# Mutating an antibody Fv against nitrogen regulatory protein P-II

The starting design is an antibody Fv sitting across a largely helical face of nitrogen regulatory protein P-II from the Terrabacteria group. All structures and binding outcomes here are computed, not measured.

Target: MELKNAKLVVIITEAAIESNIISLIKSMGIKGYTIYHGVTGEGDRGVRFGSGGLGGFGENVRIETVISSEEKAEKVMREVCEQYLNNYAGIVYATDVRVIRIEKFSKK

Starting Fv: VH: EVQLQESGTELVKPGASVKISCKASGYTFTKHSMHWVKQRPEQGLEWIGYISPYVDFSKYNEKFKVKATLTADQSSSTAYMQLNSLTSEDSAVYFCKRLLNKEDGMDYWGQGTTLTVSS VL: DIELTQSPSSLSASLGGKVTITCKASQDLLRLLGWYQHKPGKGPRLLIHYISNRAPGIPSRFRGSGSGRDYSFSISNLEGGDIATYYCLQELQGWTFGGGTKLEIK

Predicted complex (target, then binder):
């Protein structure tokens, strides 16, 4: 078994657009992801665009995906920002990870 | 000033292909998606798809997925749409359009390319 | 796919009057609904984005409202220059234009 370098891409955004984010990254060839519901945070750092009468703060989701290619990780992060994070609160970031790789979906 | 300059009027024969261009200026071409829209008087406006130039990623309206191919050339700040296997149904005005930026509320369209498919 | 049902398909109204156009979506658009004006021989022109926000240079007599799946657009104090076809557009998942509303002024 060998440890492989990869990027963990993390998307934290409004729960309302979860399905739209998932649809986008799947169309970019992302096959594996993990979704954390019920995410609460203090100091949501994004600018929020709510309807004034609906309470102002929605639930957030955290979407994680491990991407083996640094180039593909950057493309995913940029596309998510371009298509959704100009209109909805959120952040996308990546960190370096090591994985024991047993699946081929993260190679691309 | 943001400008989208499309190629001019095209007259082509059925069965041929055409490549329509949209040259962008006045902004960083790679920071914004470019959309394409078909306009016919009786059919109204139809979305074809978009391209994200930096990412080189395209997404299509399913209706146009076989008909159209979207590409971009970062070095010339130009988006392209190729239409294949032309028929009279492809005669239309085609617009390129930059994705709306919510912060300034500005919407930018090319001047339109009139395509006529005739024998 | 998100469907937009725009009503009516045509309208006729008097100068100085008011018209209202509706757009019904197959799902919540999460504020990503706009209204466009299209005149023959010209490219479409953005009037309203984010349901109710007027684009730069658009007079206050153009108004948008709605939420969820039901949206309205109105033009008050109608002028001859308002003769055009009007479209709603959703941008949440791909793009869908409404079928259009042709406005005539008598």
């Amino acid at each position: 078994m060998e440890l492989k370098n990869a990027k963990l891409v993390v998307i934290i955004t409004e729960a309302a657009i979860e399905s739209n984010i998932i649809s986008l990254i799947k169309s970019m060839g992302i096959k594996g992801y993990t979704i954390y519901h019920g995410v609460t945070g203090e100091g949501d750092r994004g600018v929020r665009f709510g309807s004034g009468g609906l309470g102002g703060f929605g639930e957030n989701v955290r979407i994680e995906t491990v991407i083996s290619s640094e180039e593909k990780a950057e493309k995913v992060m940029r596309e998510v920002c371009e298509q959704y994070l100009n209109n909805y609160a959120g952040i996308v970031y990546a960190t370096d990870v090591r994985v024991i790789r047993i699946e081929k979906f993260s190679k691309k | 000033e943001v400008q989208l300059q499309e190629s001019g009027t095209e007259l082509v024969k059925p069965g041929a292909s055409v490549k329509i261009s949209c040259k962008a200026s006045g902004y960083t071409f790679t920071k914004h998606s470019m959309h394409w829209v078909k306009q016919r008087p009786e059919q109204g406006l139809e979305w074809i798809g978009y391209i994200s130039p930096y990412v080189d990623f395209s997404k299509y309206n399913e209706k146009f997925k076989v008909k159209a191919t979207l590409t971009a050339d970062q070095s010339s700040s130009t988006a392209y749409m190729q239409l294949n296997s032309l028929t009279s149904e492809d005669s239309a005005v085609y617009f390129c359009k930059r994705l709306l930026n919510k912060e300034d509320g500005m919407d930018y369209w090319g001047q339109g390319t009139t395509l006529t498919v005739s024998s | 796919d998100i469907e937009l049902t725009q009503s009516p398909s045509s309208l006729s109204a008097s100068l100085g009057g008011k018209v209202t156009i509706t757009c019904k979506a197959s799902q919540d658009l999460l504020r990503l609904l706009g209204w466009y004006q299209h005149k023959p021989g010209k490219g479409p022109r953005l009037l309203i984005h984010y349901i109710s926000n007027r684009a730069p240079g658009i007079p206050s007599r153009f108004r948008g409202s709605g939420s969820g799946r039901d949206y309205s657009f109105s033009i008050s104090n109608l002028e001859g220059g308002d003769i055009a076809t009007y479209y709603c557009l959703q941008e949440l998942q791909g793009w869908t234009f409404g079928g259009g509303t042709k406005l005539e002024i008598k």

HC and LC mark heavy- and light-chain residues, numbered sequentially along each chain; unprefixed residues are the target's. HC S33, HC Y50, HC S52 and HC Y54 hydrogen-bond along an acidic stretch containing E74, E79, E82 and Q83, while HC L99 lies at the start of CDR-H3. LC L30, LC L32 and LC L92 surround Y88.

## Step 1

HC Y50H + HC F57L + LC L29Y is inferior to the starting design by the score. The smaller HC side chains lose a hydrogen bond to E79 and most packing against S27, M28 and Q83. LC Y29 gains a hydrogen bond to E14, apparently too little to compensate.

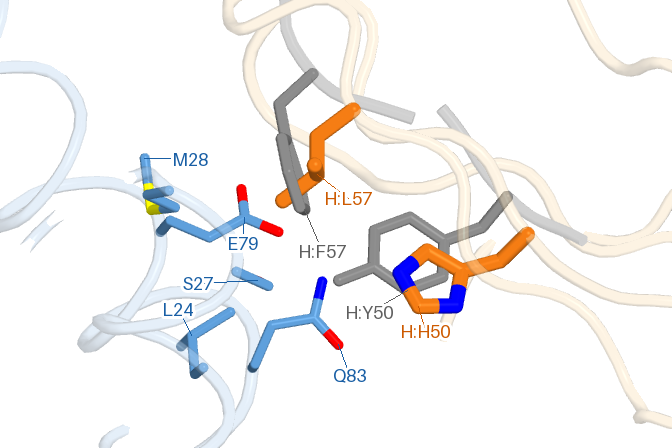
HC F57L + HC Y50H near S27, M28, E79 and Q83, with old side chains gray, new ones orange and target residues blue. Dashes in these pictures mark polar contacts in a single prediction; the description keeps to bonds found in a majority of the models.

## Step 2

HC N101R + HC K102R + LC Q93N is predicted to stabilize the complex and becomes the current lead. Previously unengaged, HC 101 now forms a salt bridge with E82 and rests against N86. HC R102 keeps the bond to the N86 backbone and adds packing against N87. These gains probably outweigh losses such as LC Q93's hydrogen bond to N20.

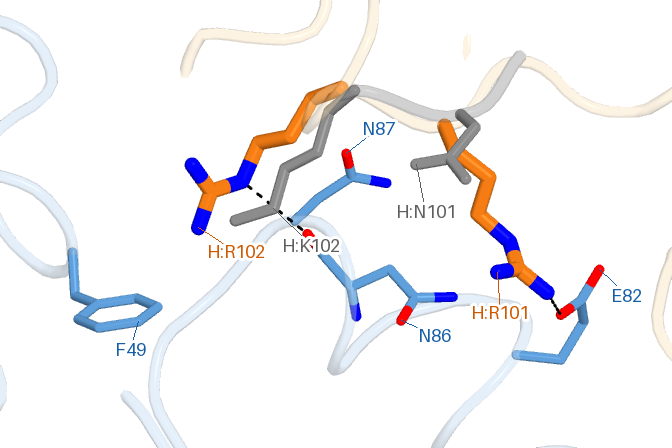
HC N101R + HC K102R beside E82, N86 and N87.

## Step 3

HC Y54H + HC R101Q + LC L32Y is far inferior by the score. The replaced residues contacted R78 and E79, E82 and N86, and N87 and Y88, respectively. The variant cannot be placed reliably, so blaming the missing salt bridge would be a guess.

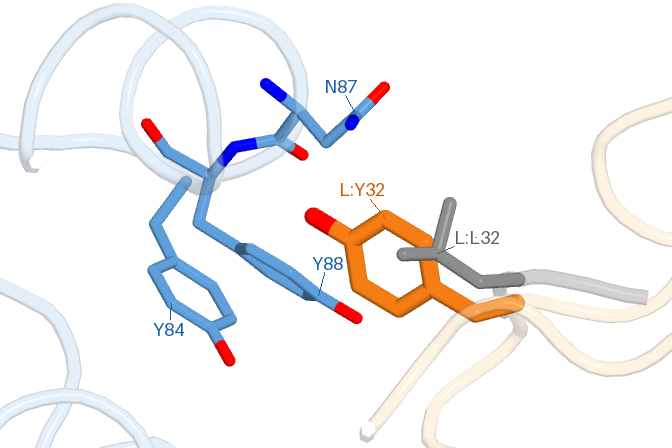
LC L32Y overlaid on the earlier design's pose, near Y84, N87 and Y88.

## Step 4

HC K31S + HC L99K + HC L100F is superior by the score and is carried forward. HC K99 extends the leucine's packing from E82 to Q83, plausibly helping by bringing positive charge to an acidic surface. HC S33 also gains a hydrogen bond to E82. HC 31 and HC 100 still make little or no contact.

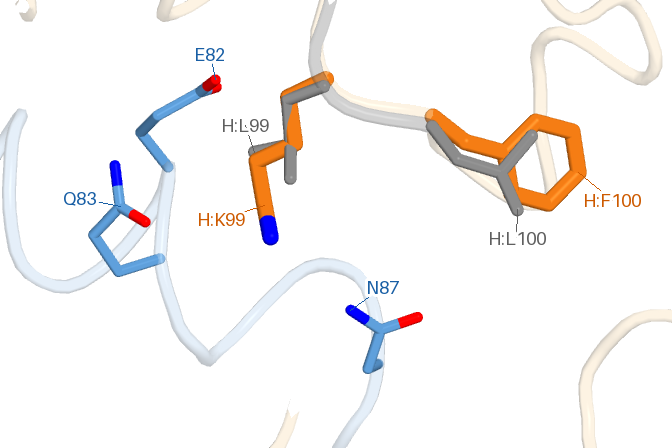
HC L99K + HC L100F with E82, Q83 and N87.

## Step 5

HC F57L + LC L30Y + LC L92Q is predicted to destabilize the complex. HC L57 no longer reaches S27, LC Y30 loses the backbone hydrogen bond to Y88, and LC Q92 stops packing against N20 and Y88. Poorer coverage of both patches is the likely cost.

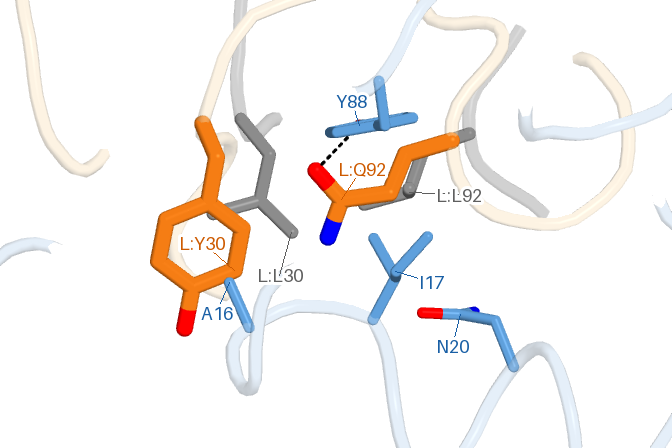
LC L30Y + LC L92Q around A16, N20 and Y88.

## Step 6

HC Y54R + HC R102T is inferior to the current lead by the score. HC R54 gives up the tyrosine's hydrogen bond to E74 and sits beside R78, where repulsion is likely: this acidic helix has basic spots too. HC T102 loses a marginal contact with N87.

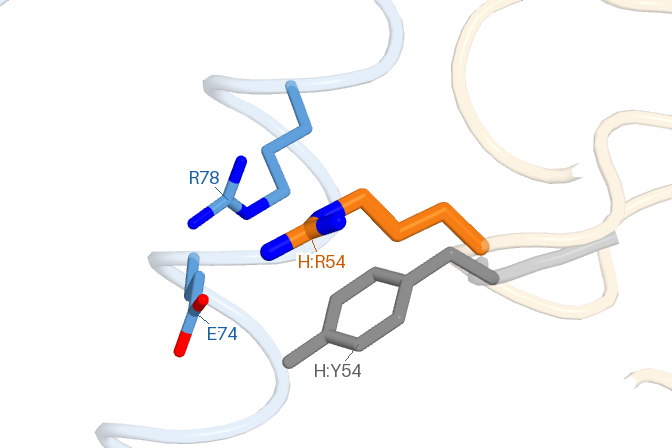
HC Y54R next to E74 and R78.

## Step 7

HC V55T + HC K99N + LC L32A is about level by the score, so the current lead stays. HC T55 adds a hydrogen bond to E79, and HC N99 trades packing for one to E82. LC A32 loses most contact with N87 and Y88, perhaps cancelling any gain.

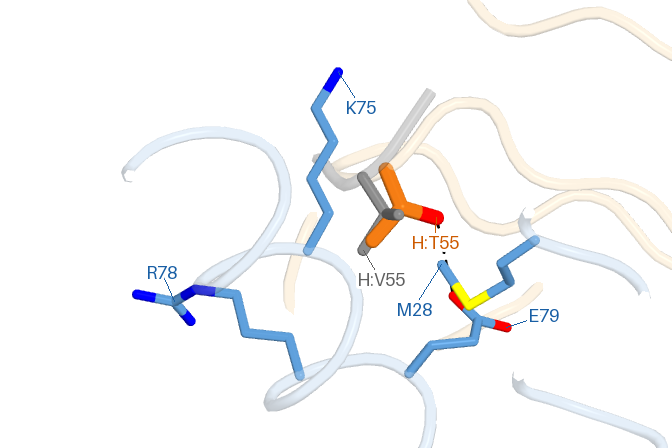
HC V55T among M28, K75, R78 and E79.

## Step 8

HC K99L + HC R101N + HC R102K is predicted to destabilize the complex greatly. Restoring these starting residues removes the E82 salt bridge and packing against Q83 and N86. The other adopted mutations remain, so this CDR-H3 trio matters as a group, probably in part through its two extra positive charges.

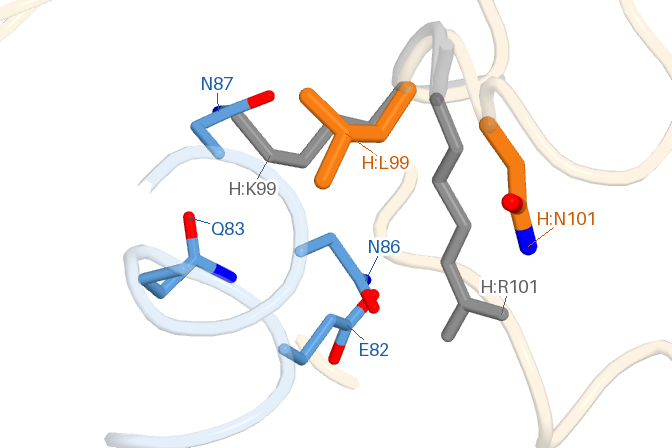
HC K99L + HC R101N facing E82, Q83 and N86.

## Step 9

HC H32Y + HC S52G is far inferior by the score. HC 32 only grazes E82 either way, while HC G52 lacks the hydroxyl that bonded to E79. Glycine may also loosen CDR-H2, but the contacts alone hardly explain so large a drop.

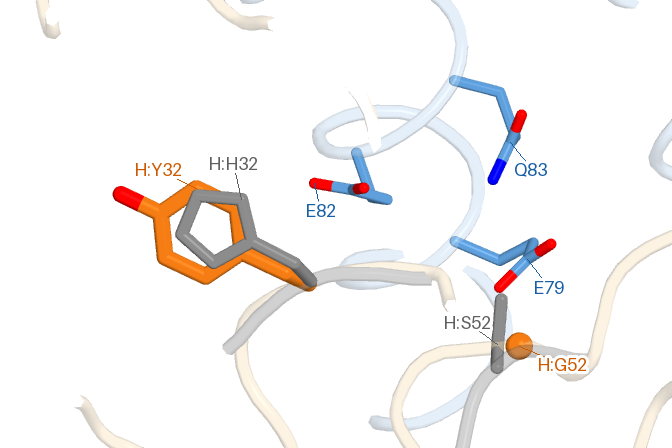
HC S52G + HC H32Y near E79, E82 and Q83.

## Step 10

HC Y54I + LC L92S is predicted to destabilize the complex severely. HC I54 loses E74 and only brushes R78. LC S92 exchanges packing against N20 and Y88, plus a backbone bond to Y84, for a backbone bond to N20. Both sites seem to need more bulk.

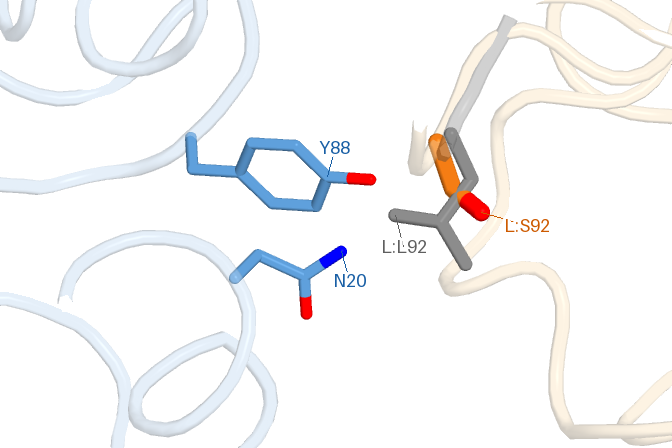
LC L92S with N20 and Y88.

## Step 11

HC S33G + LC L32F + LC Y50I comes out far inferior by the score. Beforehand, HC S33 bonded to E82 and Q83, LC L32 lay against N87 and Y88, and LC Y50 bonded to the N87 backbone. Losing both hydroxyls could matter, but no dependable pose exists to check this.

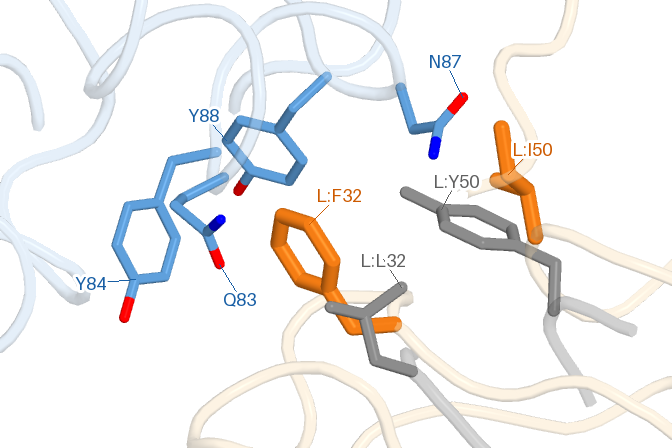
LC L32F + LC Y50I laid onto the earlier design's pose, near N87 and Y88.

## Step 12

LC L30V + LC W95L is superior by the score and becomes the current lead. LC V30 keeps the leucine's contacts with A16 and Y88 and adds I17; LC 95 has no stable contact before or after. Backbone hydrogen bonds appear from LC L29 to Y88 and from HC F100 and HC R102 to N87. The loops may settle more snugly, through either mutation.

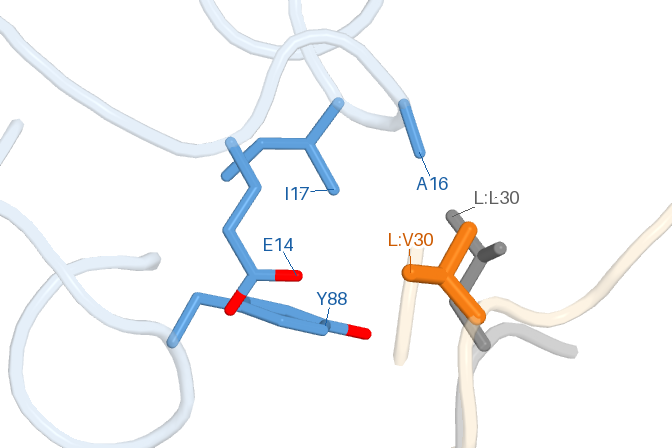
LC L30V beside A16, I17 and Y88.

## Step 13

HC V55T + HC K99N + HC M106R leaves predicted stability essentially unchanged and is not kept. HC T55 bonds to E79 as HC Y50 lets go of it, HC N99 swaps packing for hydrogen bonds to E82, and HC 106 remains unengaged. It looks like an even exchange.

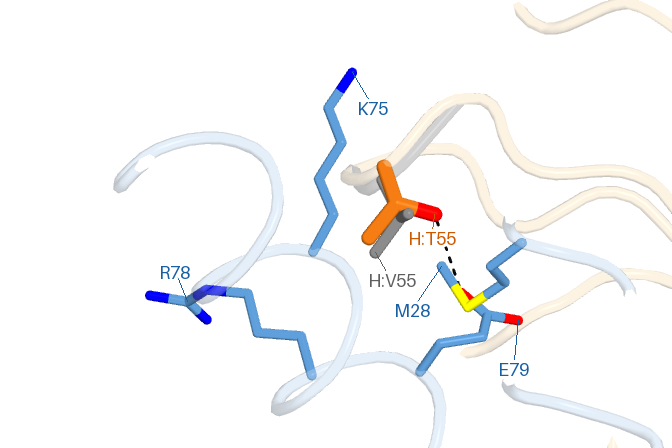
HC V55T near K75 and E79.

## Step 14

HC Y50R + HC Y54W + LC L92D is inferior by the score. The new contacts look attractive: HC R50 turns the E79 hydrogen bond into a salt bridge, and HC W54 spreads from R78 to E79 and E82. However, LC D92 replaces hydrophobic packing with hydrogen bonds, and HC S33 loses some contact with E82. Stripping water from the new charges may cost more than they return.

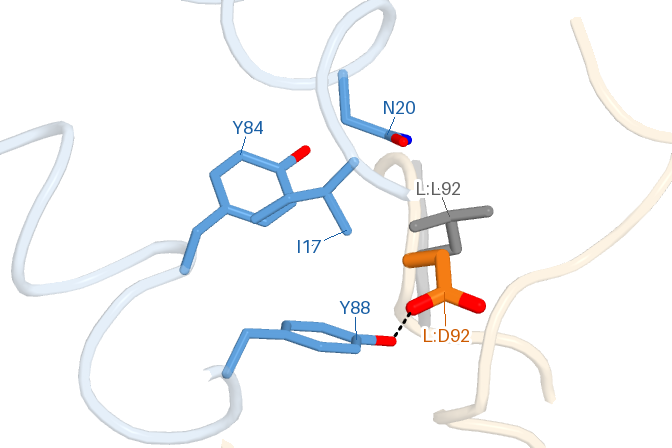
LC L92D among N20, Y84 and Y88.

## Step 15

HC V55D + LC L29A + LC N93G is predicted to destabilize the complex. HC D55 still lies against K75, but its carboxylate probably repels nearby E79. LC A29 loses the backbone bond to Y88, and LC 93 remains peripheral.

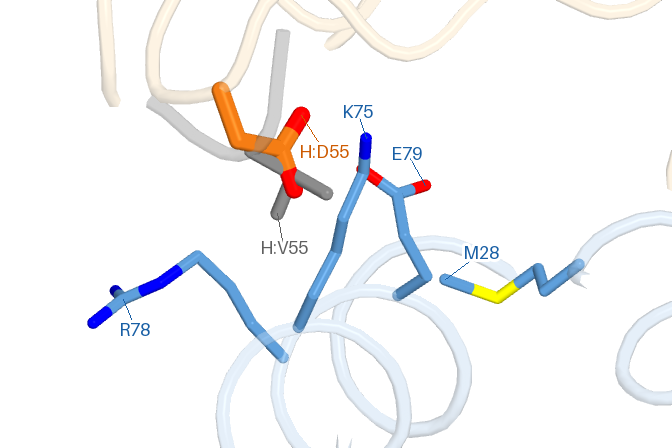
HC V55D alongside K75, R78 and E79.

## Step 16

HC S33L + HC Y50F + LC Y50W is inferior by the score. All three positions give up hydrogen bonds and make only packing contacts, and HC R101 loses its salt bridge. Greasier side chains seem a poor match for polar E79, E82, Q83 and N87.

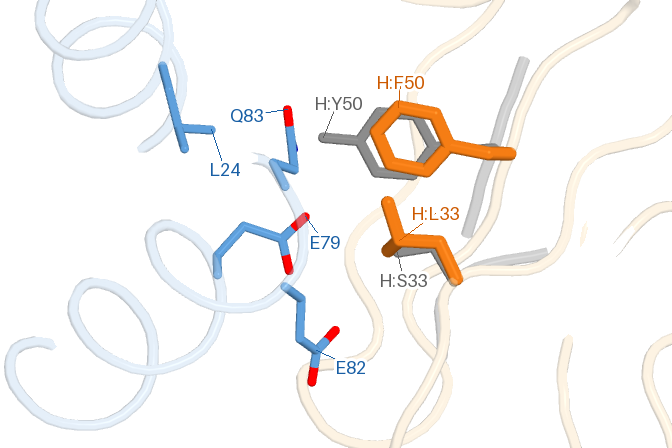
HC S33L + HC Y50F opposite E79, E82 and Q83.

## The final design and what the target wants

The best design is the lead from step 12, far superior to the start by the score and with a confidently predicted interface. It carries HC K31S + HC L99K + HC L100F + HC N101R + HC K102R + LC L30V + LC Q93N + LC W95L.

Final Fv: VH: EVQLQESGTELVKPGASVKISCKASGYTFTSHSMHWVKQRPEQGLEWIGYISPYVDFSKYNEKFKVKATLTADQSSSTAYMQLNSLTSEDSAVYFCKRKFRREDGMDYWGQGTTLTVSS VL: DIELTQSPSSLSASLGGKVTITCKASQDLVRLLGWYQHKPGKGPRLLIHYISNRAPGIPSRFRGSGSGRDYSFSISNLEGGDIATYYCLQELNGLTFGGGTKLEIK

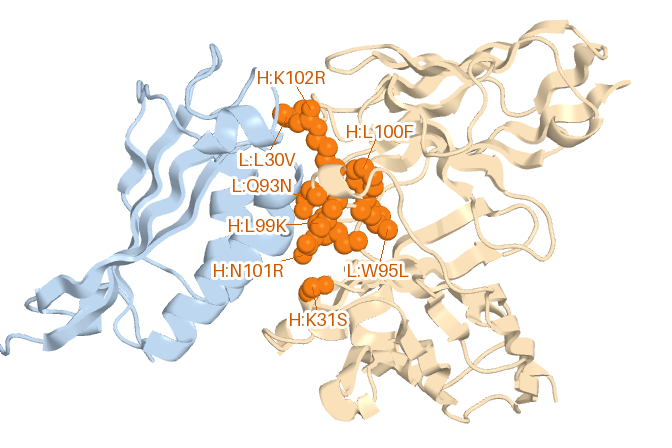
The final complex, with the target pale blue, the binder pale orange and mutated side chains as orange spheres.

Along E79, E82 and Q83, the predictions favor hydroxyls at HC S33, HC Y50 and HC S52, backed by a basic CDR-H3 in which HC R101 pairs with E82. HC 99 appears to accept lysine or asparagine. Beside them, they favor HC Y54 against R78, HC F57 against S27 and M28, and uncharged valine or threonine at HC 55.

Around Y88, they favor aliphatic side chains, notably LC V30 and LC L92. They disfavor like charges beside R78 or E79, removing those hydroxyls, and polar replacements at LC 92. Since every step combines mutations, these single-position preferences remain inferences.